# A nanobody against a Gloeothece DUF1830 protein

The surface covered by this nanobody was mostly β-strand, with exposed leucine, phenylalanine and cysteine side chains and a rim of polar residues. It belongs to a DUF1830 domain-containing protein from Gloeothece. Nothing here was measured: all structures and effects on binding are computed predictions.

Target sequence: MTQIFSPPGTDTSQQILCCYCNDTEQTIIARITNLNQRDCERVIFPKECFFFNVPPDAKLEIYRQSIIGVIEDVIPCVELQTS

Starting nanobody: QVKLEESGGGLVQAGGSLRLSCAASERISDDELYAWFRQAPGAEREFVAVINWRTGNTYYADSVKGRFTISRDNAKVTVYLQMNNLKREDTAVYFCAVAVDGISSSRPEDWDYWGQGTQVTVSS

Computed backbone of the complex, before any changes:
């Protein structure tokens, strides 16, 4: 994992817990944008779930293969917020 | 380094309840994720539940939704798994895990620290 560890005392009061589950049969690539330090990118295998704490203004980019090429989806992370 | 210690496992009849505890030696930050995983004999370790420490928000594997509840106690730096209506297929070693940067997945390989596990056995 290449993520920067959040040090003690970092203000995370605005973070939300998100979950994205890959319900497809293909491996996808997920990328979180609008992070303060750097973007986070993960491979999500079929039927597996990705959990992430992010600011509410963050976005999740999903890249998957199709017959017509690579398709990108952009999802506001607030739509992936857990209960 | 965070050390995790699970407790509360044991033998219980089907339909019964158990509560597991995972005591953490320290807290790195409020944005940590804590999870429970389980491993039945001959199976791979599978995701059960996750909780965000700061908010208390949770997510559950489909197989345990409605029966299991993950929670935490700030004062004791402890995560719990309340298991109700236990079934034979719930028999496994239960492991606690933490992801200190608040990003992880249902894959066991994506978690930073693990406990040694506690055995739960559900009998008929």
């Amino acid at each position: 994992m290449t993520q920067i560890f959040s040090p003690p005392g970092t203000d995370t009061s605005q973070q939300i817990l998100c979950c994205y589950c890959n319900d497809t049969e293909q491996t996808i690539i997920a990328r979180i944008t609008n992070l303060n330090q750097r973007d986070c990118e993960r491979v999500i295998f079929p039927k597996e779930c990705f959990f992430f704490n992010v600011p509410p203004d963050a976005k999740l980019e999903i890249y998957r293969q199709s017959i017509i090429g690579v398709i990108e989806d952009v999802i506001p992370c607030v739509e992936l917020q857990t209960s | 380094q965070v050390k995790l210690e699970e407790s509360g496992g044991g033998l219980v009849q089907a339909g019964g309840s158990l509560r597991l505890s995972c005591a953490a030696s320290e807290r790195i930050s409020d944005d940590e994720l804590y999870a429970w995983f389980r491993q039945a004999p001959g199976a791979e370790r599978e995701f059960v539940a996750v909780i965000n420490w700061r908010t208390g928000n949770t997510y559950y594997a489909d197989s345990v939704k409605g029966r299991f509840t993950i929670s935490r106690d700030n004062a004791k730096v402890t995560v719990y798994l309340q298991m109700n209506n236990l079934k034979r297929e719930d028999t496994a070693v239960y492991f606690c895990a933490v992801a200190v940067d608040g990003i992880s997945s249902s894959r066991p390989e994506d978690w930073d620290y693990w406990g040694q596990g506690t055995q739960v056995t559900v009998s008929s």

Numbering is sequential along each chain and follows no antibody scheme. In the starting model, the binder's CDR3 paired with the target strand from Cys49 to Asn53, while CDR1 and CDR2 covered the target's Leu17. Each candidate was made from the current lead, initially this starting design, and compared with it.

## CDR2 and the target's C-terminal end

When threonine 58 to leucine was introduced into the binder's CDR2, predicted binding was essentially unchanged. Thr58 had only grazed the target's Leu17, Thr82 and Ser83. Leu58 formed a hydrogen bond to Thr82, but through its backbone, so the greasier side chain apparently added little. The substitution was not kept.

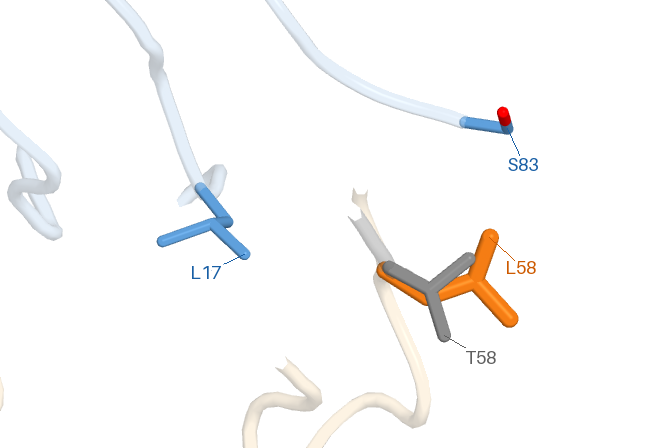
Threonine 58 to leucine near Leu17 and Ser83, with the old side chain gray, the new one orange and target residues blue. Each close-up shows one of several predicted models, with close polar atoms joined by dashes; the text follows the consensus of the predictions, so the two can differ.

Under arginine 54 to glutamate plus tyrosine 59 to alanine, both in CDR2, the modelled interface became neither stronger nor weaker. Glu54 rested against the target's Thr12, which the arginine had just brushed. Ala59 kept the tyrosine's contact with target Thr82 but lost Cys19 and Phe51. Either the ring was dispensable or the two changes offset each other. Neither was carried forward.

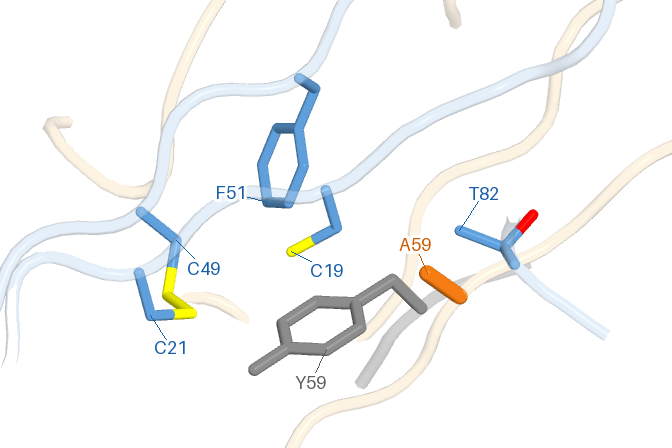
Tyrosine 59 to alanine, with the target's Cys19, Cys21, Phe51 and Thr82.

## CDR1 and CDR3 around Leu17 and Phe51

The leucine 33 to glutamate candidate, changed in CDR1, was predicted to engage the target far less strongly than the current lead. Leu33 had packed against the target's Leu17, whereas the variant could not be placed reliably. Burying a carboxylate against a hydrocarbon side chain strips away its water without supplying a partner, which probably explains the loss.

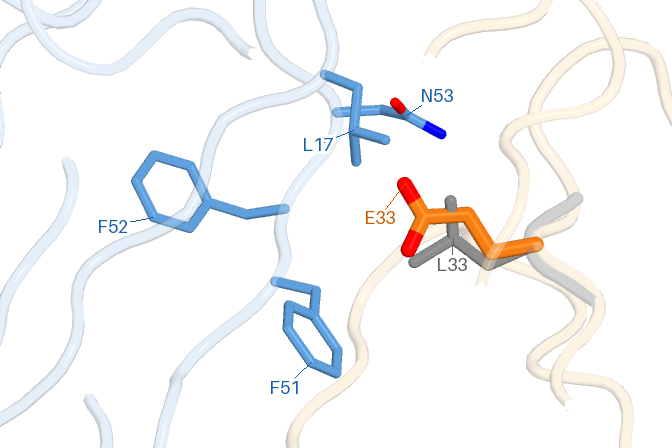
Leucine 33 to glutamate, laid onto the earlier pose beside target Leu17, Phe51 and Asn53.

With leucine 33 to isoleucine and glycine 102 to leucine in place, predicted binding was far weaker than for the current lead. Leu33 had covered the target's Leu17, and Gly102 in CDR3 had shared a backbone hydrogen bond with target Asn53. No dependable bound arrangement emerged, and this candidate alone could not show which substitution was responsible.

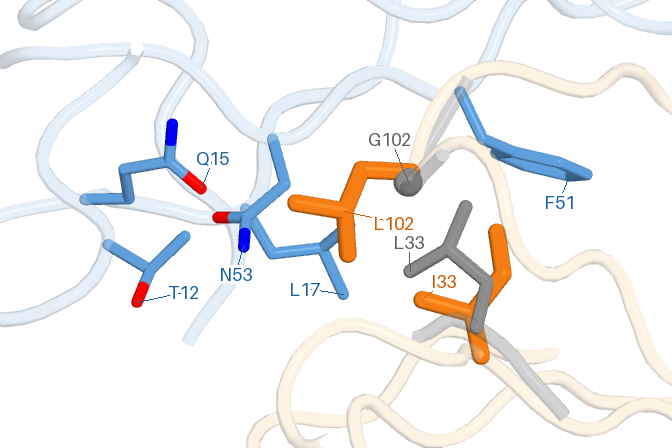
Glycine 102 to leucine and leucine 33 to isoleucine, near target Leu17, Phe51 and Asn53.

When leucine 33 to asparagine was introduced, predicted binding weakened. The packing on target Leu17 again gave way to an uncertain placement. Asparagine is neutral and close to leucine in shape, suggesting that polarity was unwelcome here even without a charge.

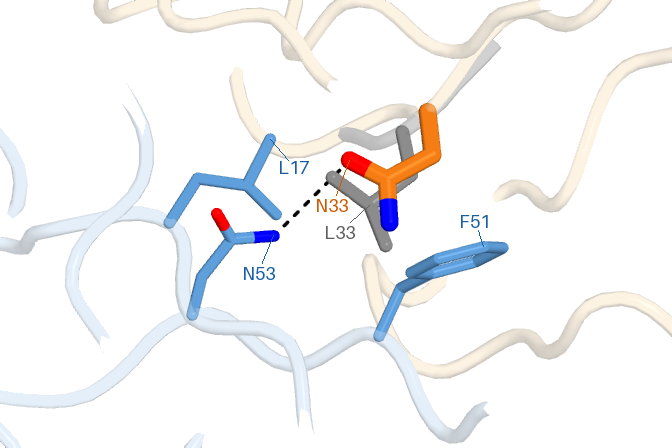
Leucine 33 to asparagine, facing the target's Leu17, Phe51 and Asn53.

Under isoleucine 103 to glycine, in CDR3, the computed interface became weaker. Ile103 had nestled among the target's Cys40, Phe50 and Phe52, while glycine merely skimmed Phe5, Ser6 and Phe51. The binder's Ser105 gained a hydrogen bond to target Arg42, but its Arg107 also came near that like charge. Emptying the hydrophobic patch was the likely main cost, and the starting design remained the current lead.

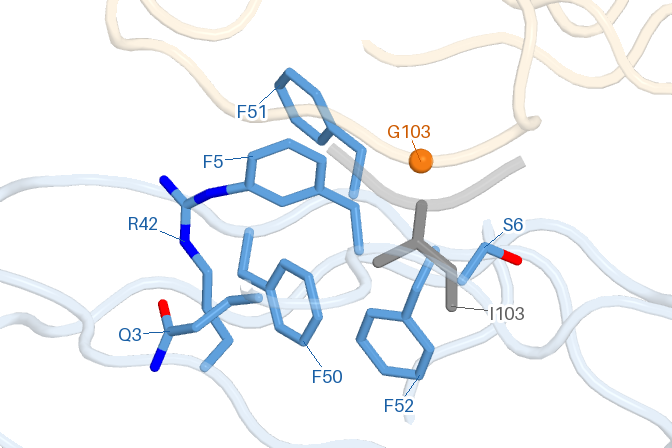
Isoleucine 103 to glycine, with target Arg42, Phe50, Phe51 and Phe52.

The candidate carrying only leucine 33 to isoleucine was predicted to engage the target more strongly, and became the current lead. The contacts did not explain the gain: leucine had packed on target Leu17, whereas isoleucine touched Leu17, Phe51 and Asn53 only lightly. The result did point to glycine 102 to leucine as the trouble in the earlier pair, perhaps because the strand pairing there needed glycine's small size or backbone freedom.

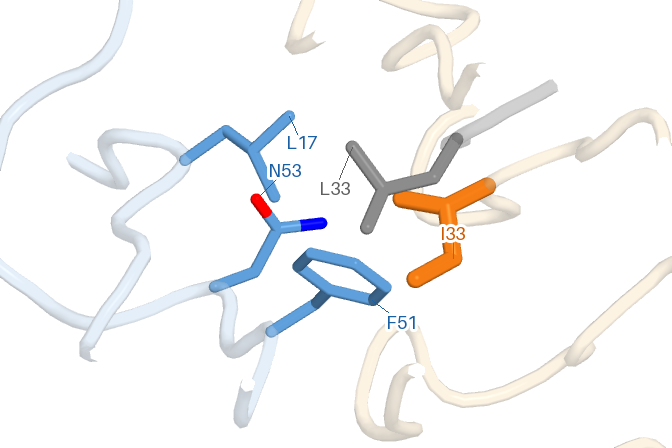
Leucine 33 to isoleucine beside the target's Leu17, Phe51 and Asn53.

## The CDR3 strand pairing and neighbouring loops

With serine 106 to asparagine in CDR3, predicted binding was weaker than for the current lead. Ser106 had packed on the target's Cys49 and hydrogen-bonded to its backbone through both main chain and side chain. Asn106 preserved all this and also leaned on target Glu48, but the binder's Asp110 now lay near that glutamate. Repulsion between the two acids may have outweighed the extra contact.

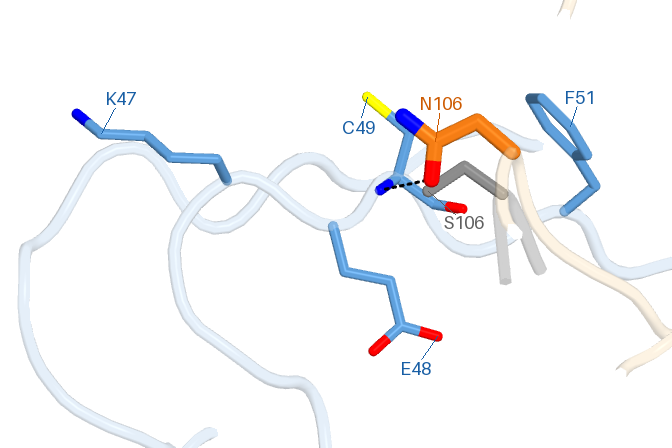
Serine 106 to asparagine, with target Lys47, Glu48, Cys49 and Phe51.

When tyrosine 59 to aspartate was introduced into CDR2, predicted binding fell sharply. In the current lead, the ring lay across the target's Cys19, Cys21, Phe51 and Thr82; with aspartate, no convincing complex was found. Since alanine had been tolerated here alongside Glu54, a charge on this largely nonpolar surface seemed a likelier cause than the missing ring.

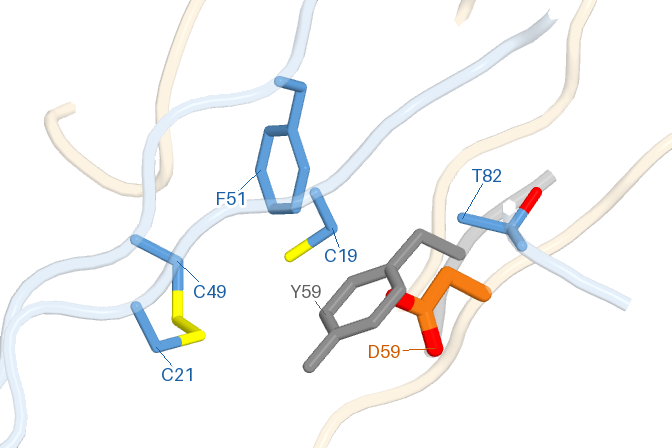
Tyrosine 59 to aspartate, near target Cys19, Cys21, Phe51 and Thr82.

Under serine 104 to valine, in CDR3, the modelled interface became weaker. Valine kept the serine's backbone hydrogen bond with target Phe51 and added packing against that residue. However, the binder's Trp111 lost its own contact with Phe51, and Arg54 came away from target Ser13. The branched side chain may have crowded out a more useful aromatic contact.

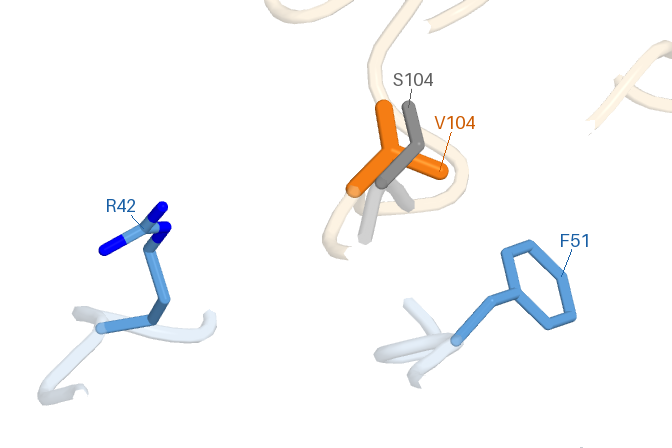
Serine 104 to valine between the target's Arg42 and Phe51.

The serine 106 to isoleucine candidate was predicted to engage the target far less strongly than the current lead, and its position on the target was unresolved. Isoleucine cannot reproduce the serine hydroxyl's hydrogen bond to the backbone of target Cys49, and its bulk may also have disturbed the strand pairing.

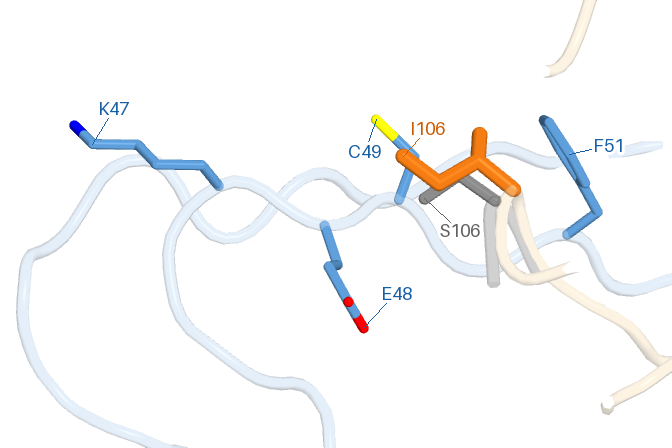
Serine 106 to isoleucine, with target Glu48, Cys49 and Phe51.

With isoleucine 33 to aspartate in CDR1 and arginine 54 to histidine in CDR2, predicted binding was far weaker. Ile33 had sat lightly by the target's Leu17, Phe51 and Asn53, while Arg54 had by now been hydrogen-bonded to target Thr12 and packed on Ser13. The variant gave no trustworthy pose. Aspartate fitted the pattern of poorly tolerated polar residues at 33, although the histidine's share could not be separated.

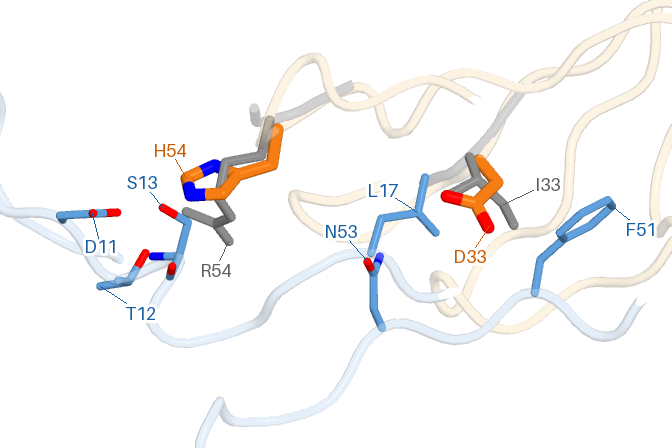
Arginine 54 to histidine and isoleucine 33 to aspartate, laid onto the earlier pose near target Thr12, Ser13 and Leu17.

When serine 104 to alanine and serine 106 to threonine were introduced together in CDR3, predicted binding improved, and this candidate became the current lead. Ala104 retained the backbone bond to target Phe51. Thr106 kept the serine's interactions with target Cys49, and added a hydrogen bond to Glu48 and packing on Phe51, though the binder's Arg107 lost its salt bridge to Glu48. Threonine plausibly suited the site by combining a hydroxyl with a methyl group, but neither substitution was tested alone.

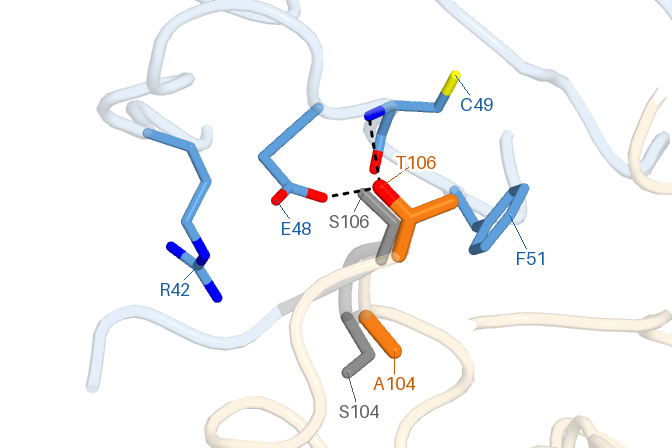
Serine 106 to threonine and serine 104 to alanine, with target Arg42, Glu48, Cys49 and Phe51.

## CDR1 and CDR2 beside Gln15 and Leu17

Under aspartate 31 to asparagine in CDR1 and arginine 54 to serine in CDR2, the computed interface became stronger, and both were carried forward. Asp31 had made a backbone hydrogen bond to the target's Asn53, whereas Asn31 only brushed Gln15 and Asn53. Ser54 gave up the arginine's contacts with target Thr12 and Ser13 and made no lasting ones of its own. These losses do not account for the gain, which belongs to the pair.

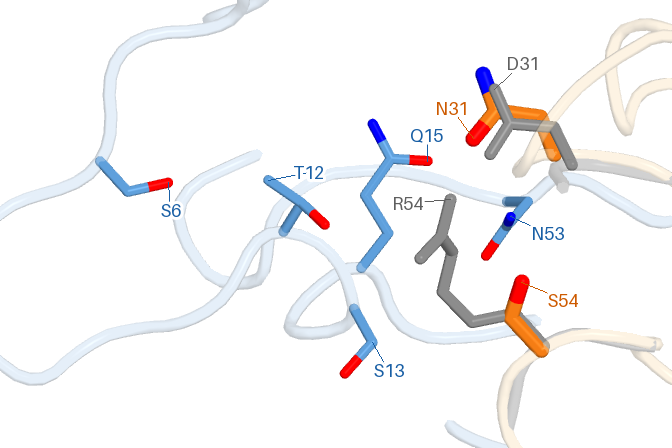
Aspartate 31 to asparagine and arginine 54 to serine, near target Thr12, Ser13, Gln15 and Asn53.

The isoleucine 51 to arginine candidate, changed in CDR2, was predicted to engage the target more strongly and became the current lead. Ile51 had made no persistent contact, and Arg51 just reached target Leu17, so the effect was probably indirect. The binder's Val50 now packed on Leu17, Ile33 packed on target Asn53, and Thr55 hydrogen-bonded to the backbone of target Gln15. Meanwhile, binder Asn57 lost its bonds to target Thr82 and Ser83, as though the loop had resettled.

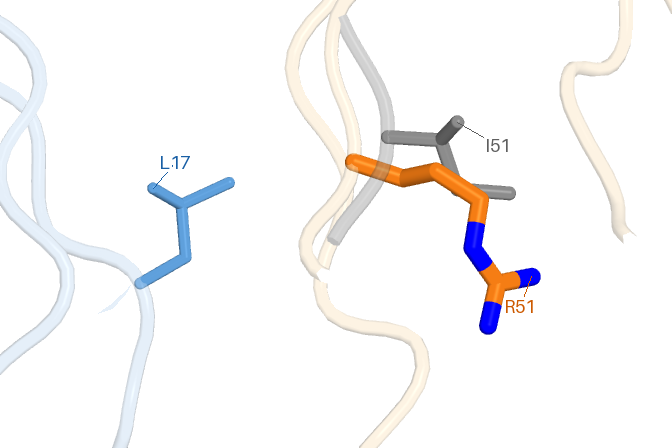
Isoleucine 51 to arginine beside the target's Leu17.

With isoleucine 33 to threonine in place, predicted binding was far weaker than for the current lead. Ile33 had packed on the target's Leu17 and Asn53, but threonine only grazed Asn53. The new Val50 and Thr55 contacts disappeared, as did the packing of binder Ile103 on target Arg42. Binder Asp30 and Asn31 picked up contacts with target Thr12, and Asn31 with Asn53, without making up the difference. Threonine shares isoleucine's branching, so shape alone apparently could not replace nonpolar bulk. It was not kept.

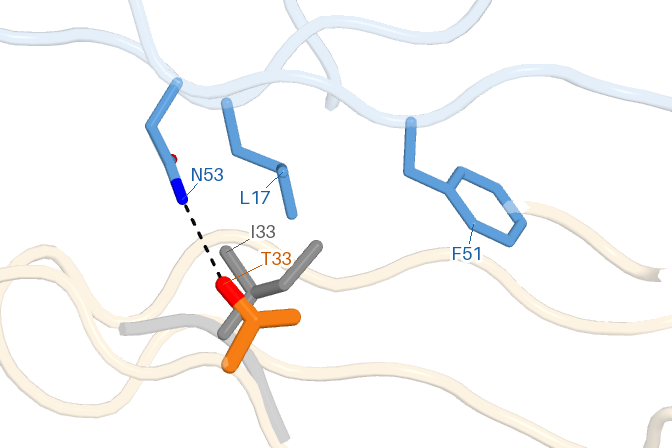
Isoleucine 33 to threonine, facing target Leu17, Phe51 and Asn53.

## The interface as a whole

The best design overall carried Asn31, Ile33, Arg51, Ser54, Ala104 and Thr106. Its predicted binding was far better than that of the starting nanobody, and its interface was modelled with confidence.

Final nanobody: QVKLEESGGGLVQAGGSLRLSCAASERISDNEIYAWFRQAPGAEREFVAVRNWSTGNTYYADSVKGRFTISRDNAKVTVYLQMNNLKREDTAVYFCAVAVDGIASTRPEDWDYWGQGTQVTVSS

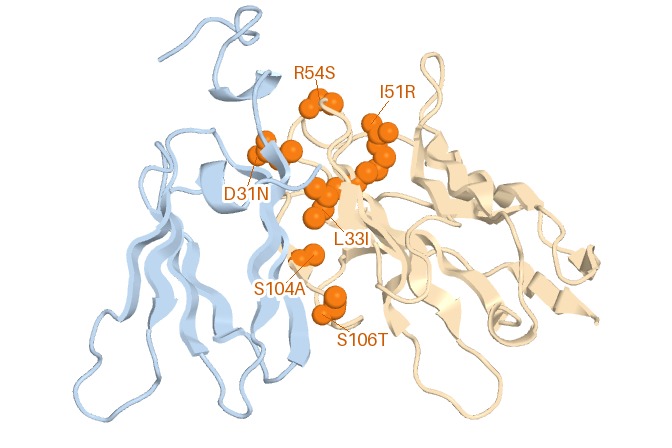
The final complex, with the target pale blue, the binder pale orange and side chains that differ from the start as orange spheres.

The predictions favored a CDR3 paired backbone to backbone with the target's Asn53, Phe51 and Cys49. On the binder, that meant glycine at 102, a small residue at 104 and a small hydroxyl-bearing one at 106, with Ala104 and Thr106 the best combination tried. Ile103 supplied hydrophobic bulk against target Cys40, Phe50 and Phe52, while binder Phe47, Val50, Tyr59 and Trp111 surrounded target Phe51.

Over the target's Leu17, the models preferred a sizeable aliphatic residue at binder position 33, isoleucine above leucine. Nearby they favored Arg51, and Asn31 together with Ser54. They argued against polar or acidic side chains at 33, aspartate at 59, glycine at 103, and bulkier residues at the strand-pairing positions, such as Leu102, Val104, Asn106 or Ile106.